User: A phenylalanine sits in a glycine-rich loop of my target, holo-[acyl-carrier-protein] synthase from a Bacillota bacterium. The site combines that loop with helices rich in arginine and lysine, and I have a 75-residue minibinder for it.

Target: MIAGIGVDIVEIKRIGKVLDKHGDRFLDRFLTAAEQTYWRQWGARLETLAGYWAAKEAVAKALGTGFTGFGFSDIAIKHNRLGRPTVELTGGAATLAAQIGVSCVWLSISHSAVNAVAMAIGEVRTS

Starting binder: DLSYLYAEILEEAVEGAEGEEAELRYDYGLVVMYEVSVQMRREAEAAGQPEIPREEFRRRALARIRAELEAADRQ

Modelled complex:
Amino acid sequence: MIAGIGVDIVEIKRIGKVLDKHGDRFLDRFLTAAEQTYWRQWGARLETLAGYWAAKEAVAKALGTGFTGFGFSDIAIKHNRLGRPTVELTGGAATLAAQIGVSCVWLSISHSAVNAVAMAIGEVRTS
Amino acid sequence: DLSYLYAEILEEAVEGAEGEEAELRYDYGLVVMYEVSVQMRREAEAAGQPEIPREEFRRRALARIRAELEAADRQ
Repeated sequence: MIAGIGVDIVEIKRIGKVLDKHGDRFLDRFLTAAEQTYWRQWGARLETLAGYWAAKEAVAKALGTGFTGFGFSDIAIKHNRLGRPTVELTGGAATLAAQIGVSCVWLSISHSAVNAVAMAIGEVRTS
Repeated sequence: DLSYLYAEILEEAVEGAEGEEAELRYDYGLVVMYEVSVQMRREAEAAGQPEIPREEFRRRALARIRAELEAADRQ
């Protein structure tokens, strides 16, 4: 059963300007250590960073409240061996997912030269 | 529903700024505000409260955003 859906689009250039202005203060609040390591390992590409922003916003919307009582680093974007993004929830995001019965969050990320877009689906699995 | 409150805080934090500067304040302000939200949720849970106090959140989030933006401007 689908409990929620979220979509978000962000201008890649806007994320670039925030990174240029705030540097590590932004990254440390926005990304987990593992995400920063992965991002740097794969070229520190701005479109990838914008994709993470859109993804975390989309996931928060799919949970039904936006970012209420949890932050960007409570939603971790990981990649499986095929390169497909996957979602791990921790802290307040994991607590919210448990409260609303969401056991799995599906994620797709795409970008053009200008924008990154992400879509998330919160799924309730019954036994 | 905190989404309306979040928008009000961010609009106040960018007051007086235009164009690119307003966008920068808004985008970074979001990150800072979410951190304050996490901190206050932890406090509320420790105190056995079901929700964060909305007016205190507005005050703390705005003050923290302004402080972070001023620190960034000095660099």

Reply: That phenylalanine is target F67, which binder Y6 touches at the start. The binder's second helix supplies most contacts, while its third reaches target K21, R25 and R29. All structures and binding effects here are computed, not measured. Each variant is compared with the baseline, meaning the best design so far.

User: What happens to binding if we go with D27W/Y34W?

Reply: It is predicted to get much weaker. In the second helix, binder D27 forms a salt bridge with target R14, and binder Y34 rests against target F67 and F72. The variant has no reliable placement, so lost charge pairing and excess bulk are only possible explanations.

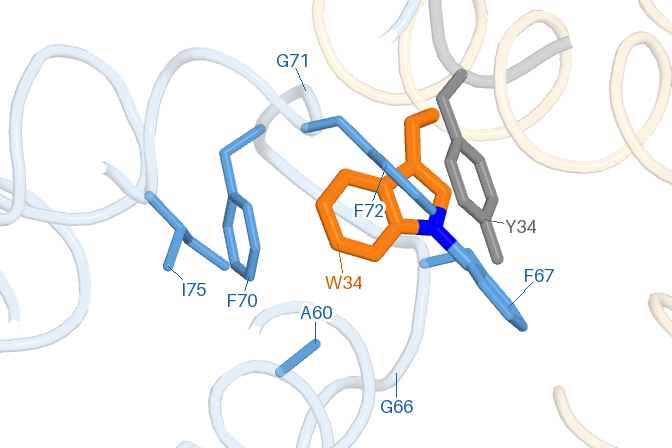
Y34W near target F67, F70 and F72, with the old side chain gray, the new one orange and target residues blue. Each close-up shows one of several predicted models, with close polar atoms joined by dashes; a bond that most other predictions lack is treated as absent in the text.

User: Verdict on Y28W?

Reply: Beneficial in the predictions, so it becomes the baseline. This second-helix tyrosine touches target V18, H22 and F26 and hydrogen-bonds to R29. Tryptophan gives up that bond and the V18 contact, lying against target H22, R25, F26 and R29. Its broader ring probably suits these aromatic and arginine side chains.

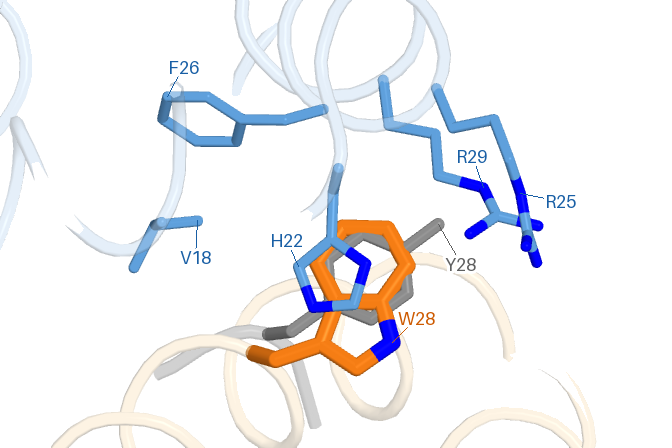
Y28W among target V18, H22, R25, F26 and R29.

User: If D1S/S37L were the only difference from the baseline, would binding remain the same?

Reply: No, it is expected to increase, and both mutations carry forward. The binder's first residue has no lasting target contact either way. In the second helix, S37 only grazes the target loop, whereas leucine settles against target G69. Binder L2 also moves from target T68 to F67, which binder Y6 releases. Better loop packing is plausible, but neither mutation is tested alone.

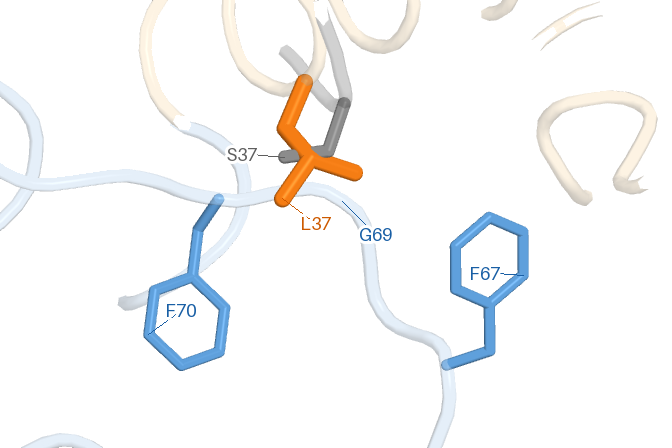
S37L beside target F67, G69 and F70.

User: What happens with W28N/L30Y?

Reply: Predicted binding gets much weaker. Asparagine removes the ring lying against target H22 and F26, while tyrosine enlarges binder L30, which touches target W53. Either could hurt, and there is no dependable pose to show new contacts.

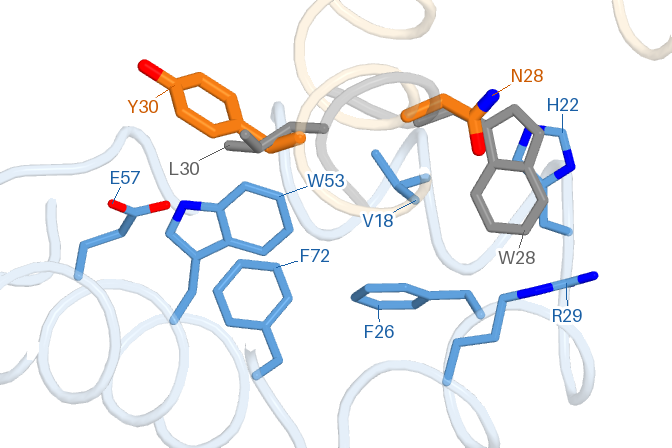
W28N/L30Y laid onto the baseline pose, near target H22, F26, R29 and W53.

User: Verdict on R41A/F57Y?

Reply: Strongly detrimental, as modelled. Binder R41 in the second helix touches target G69, and binder F57 in the third touches target F67. Neither replacement keeps a stable contact, and binder L2 and I52 also leave F67. This suggests a looser hold on the loop, though the mutations' effects cannot be separated.

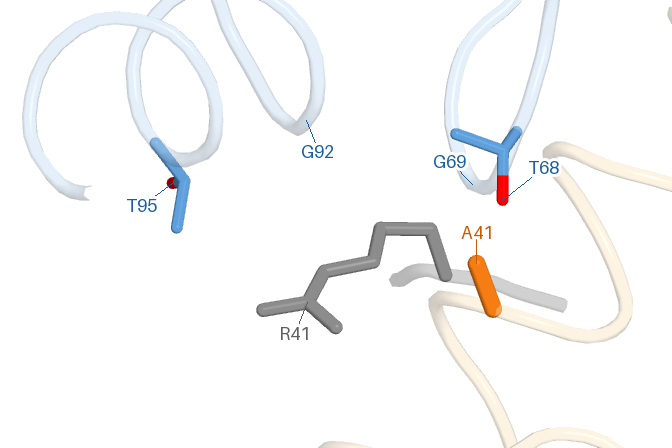
R41A with target T68, G69, G92 and T95.

User: If E68Q were the only difference, would binding remain the same?

Reply: No, it is predicted to fall sharply. Binder E68, in the third helix, forms salt bridges with target R25 and R29. Glutamine keeps just a hydrogen bond to R25. The side chains are similar in size, which points to the missing negative charge.

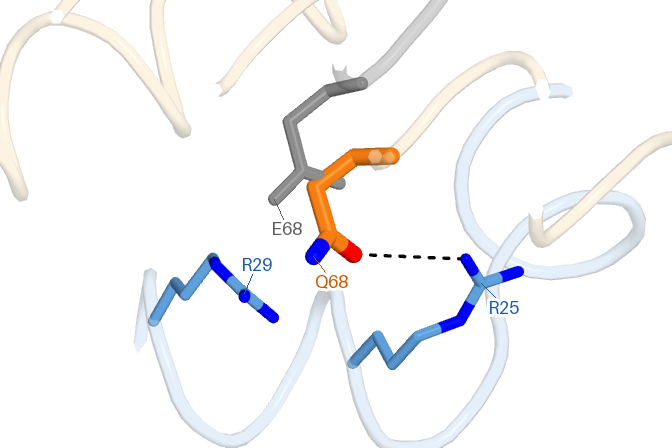
E68Q beside target R25 and R29.

User: What happens if we go with E35Q?

Reply: Modelled binding gets weaker. This second-helix position still lies against target R29, but its salt bridge becomes a hydrogen bond. Charge again appears useful, although contacts around target F67 also rearrange.

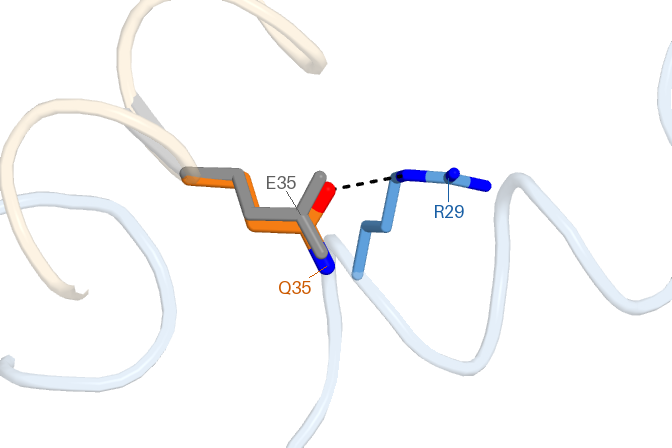
E35Q beside target R29.

User: Verdict on E68N?

Reply: Strongly detrimental in the predictions, with no trustworthy pose. Asparagine is neutral and shorter than glutamate, so it cannot reproduce the salt bridges to target R25 and R29. That reading agrees with E68Q.

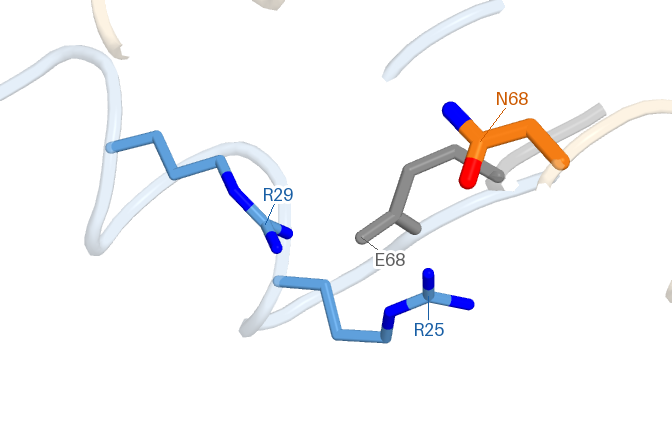
E68N laid onto the baseline pose, near target R25 and R29.

User: With W28N/Y34H as the only difference, would binding stay the same?

Reply: No, a large decrease is expected. Binder W28 loses its ring, and histidine replaces binder Y34, which in the baseline hydrogen-bonds to target E57 and touches G71 and F72. Histidine may not reach as far, but the variant's placement is uncertain. Both variants containing W28N fare badly, yet neither isolates it.

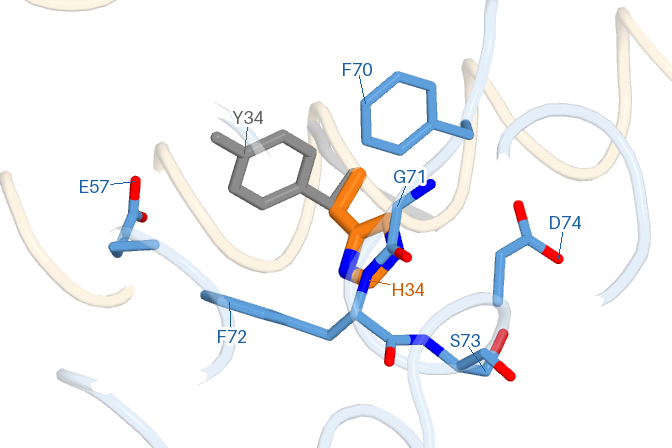
Y34H laid onto the baseline pose, near target E57, G71 and F72.

User: What happens to binding with L5F?

Reply: Nothing really; the prediction is roughly unchanged, and the baseline keeps leucine. Either side chain at this first-helix position touches target F67, and the variant also brings binder Y6 against it. An aromatic ring seems to offer little beyond leucine here.

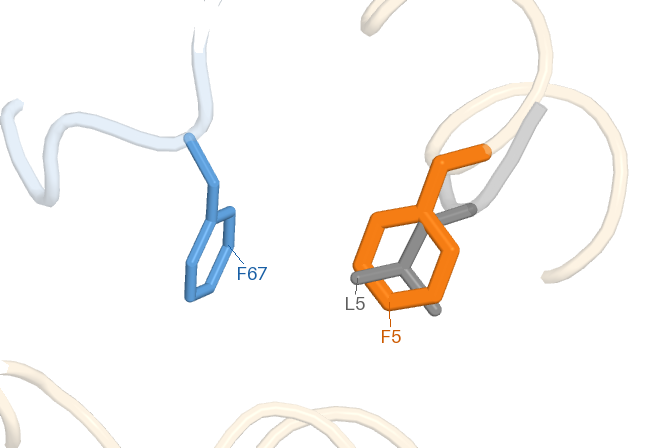
L5F next to target F67.

User: Verdict on V31D?

Reply: Predicted to be strongly detrimental. Binder V31, midway along the second helix, nestles against target F26, R29 and W53. No convincing pose emerges for aspartate. Burying a charge beside aromatic rings probably costs more than the nearby arginine can repay.

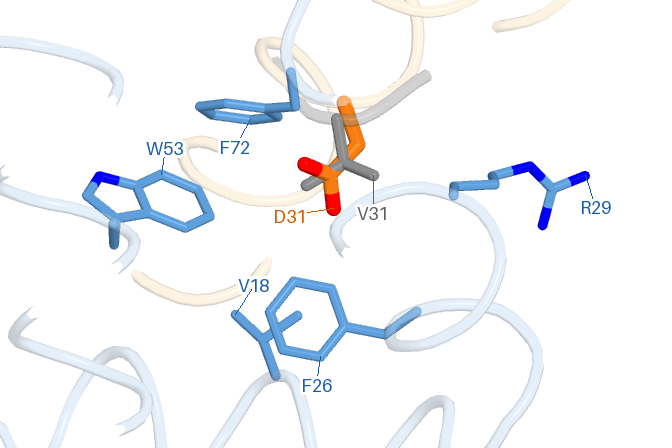
V31D laid onto the baseline pose, among target F26, R29, W53 and F72.

User: If L2Y/E68Q were the only difference, would binding remain the same?

Reply: No, computed binding decreases. In the first helix, binder L2 touches target T65, G66 and F67, whereas tyrosine meets T68. Binder Q68 only brushes target R25 and R29, without salt bridges. The drop is smaller than with E68Q alone, so L2Y may compensate partly, but its effect on the baseline by itself is unknown.

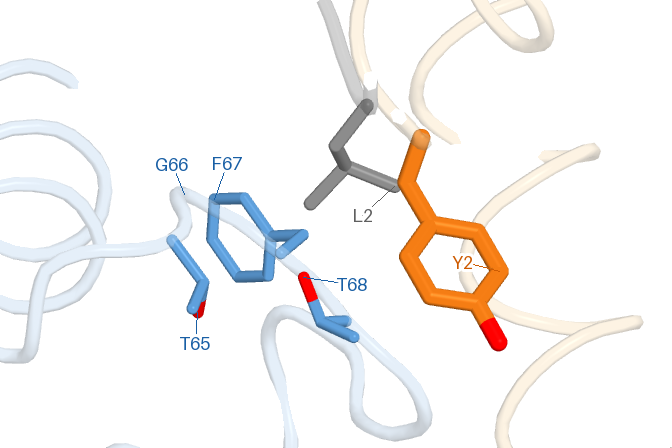
L2Y along target T65, G66, F67 and T68.

User: What happens if we go with Y34F/L37Y?

Reply: Binding is predicted to get much weaker. Binder F34 keeps touching target G71 and F72 and adds F67, but lacks the hydroxyl that bonds to target E57. Binder Y37 touches target F70 as well as G69. The lost hydrogen bond or the extra bulk beside the loop could outweigh these added contacts.

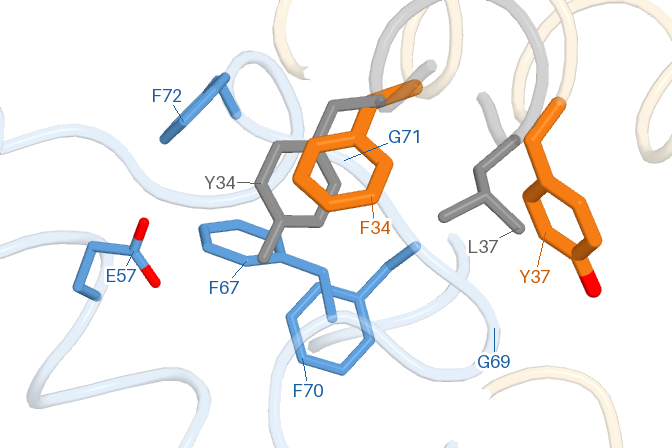
Y34F/L37Y with target E57, F67, G69, F70 and F72.

User: Verdict on A72N?

Reply: Strongly detrimental, as computed. Binder A72, late in the third helix, makes a backbone hydrogen bond to target K21. Asparagine instead bonds to target H22 and R25, while binder L2, I52 and F57 lose target F67. The local contacts do not readily explain so large a drop.

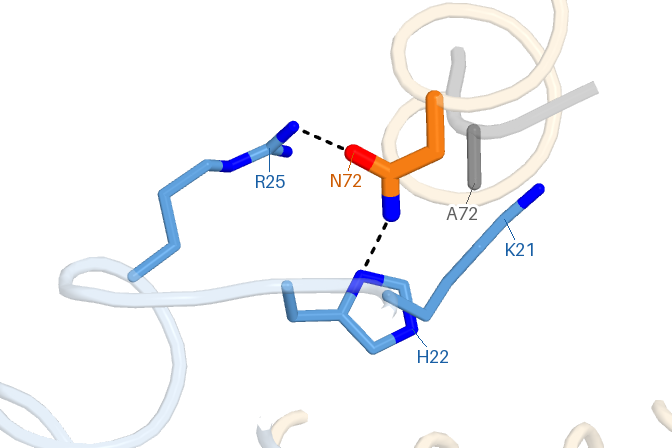
A72N near target K21, H22 and R25.

User: Would binding remain the same with only D27E/L37Y?

Reply: No, it is expected to decrease greatly. Glutamate keeps the charge that pairs with target R14 but lengthens the side chain, and tyrosine adds bulk by target G69. With no reliable pose, the cause stays open. L37Y also appears in the previous poor pairing with Y34F, making it a suspect.

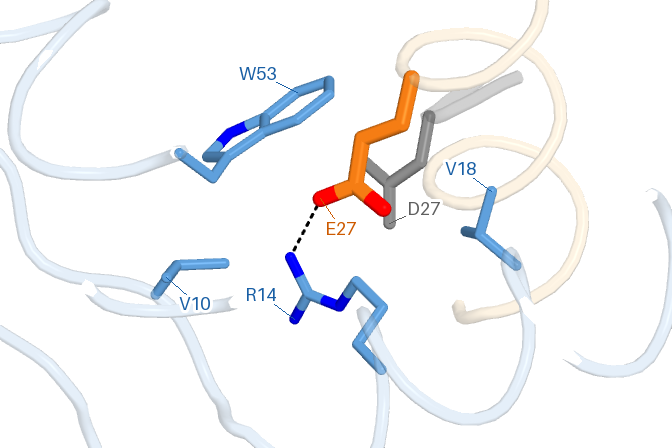
D27E near target V10, R14, V18 and W53.

User: What happens with D27F/L30D?

Reply: Predicted binding gets much weaker, and the binder shifts. Binder F27 trades the salt bridge to target R14 for broad packing that includes target V10, I15, F26 and W53. Binder D30 still touches target W53 but brings a negative charge close to target E57, and binder E20 loses its salt bridge to target K17. These electrostatic costs may outweigh the packing.

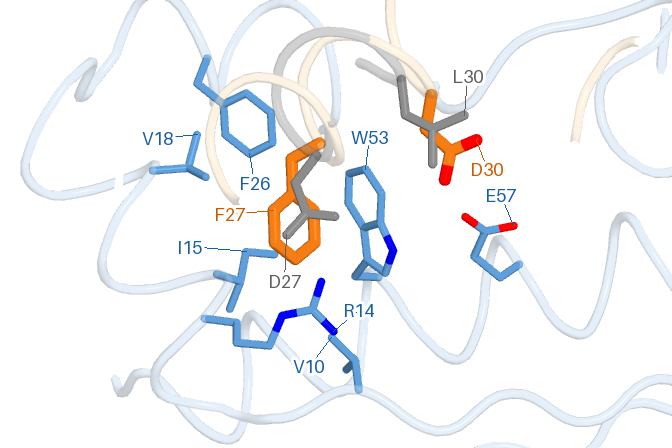
D27F/L30D among target R14, I15, F26, W53 and E57.

User: Which design comes out best overall?

Reply: The one carrying D1S/Y28W/S37L. It is predicted to bind far better than the start, with a confidently modelled interface.

Final binder: SLSYLYAEILEEAVEGAEGEEAELRYDWGLVVMYEVLVQMRREAEAAGQPEIPREEFRRRALARIRAELEAADRQ

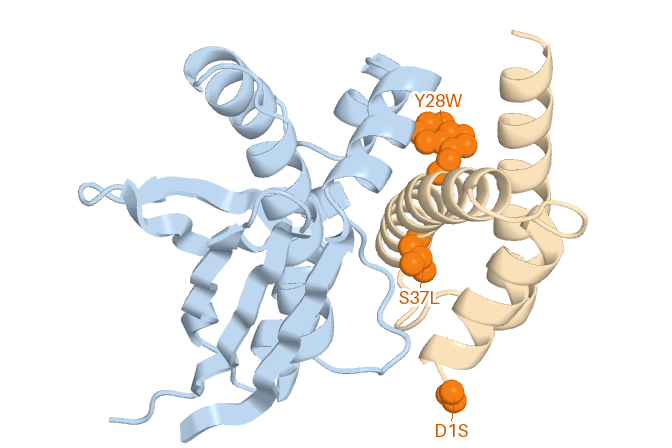
The whole final complex, with the target pale blue, the binder pale orange and the D1S/Y28W/S37L side chains as orange spheres.

User: What does this target want from a binder?

Reply: The predictions favor a hydrophobic center bordered by acidic residues. On the binder, that means tryptophan at 28 against target H22, R25, F26 and R29, and a small nonpolar valine at 31 against target F26 and W53. Glutamates at binder 35 and especially 68 pair with the target's arginines. Single mutations support each choice, as well as keeping alanine at 72.

Evidence from paired mutations is less direct. It favors keeping binder D27 by target R14, L30 by target W53 and Y34 by target E57, with binder L37, R41 and F57 along the target's F67 loop. Binder position 5 accepts leucine or phenylalanine.

The predictions argue against neutralizing those glutamates, putting charge in the hydrophobic center or shrinking W28, and they suggest caution with larger side chains at binder 27, 30, 34, 37 and 72, even when these add contacts.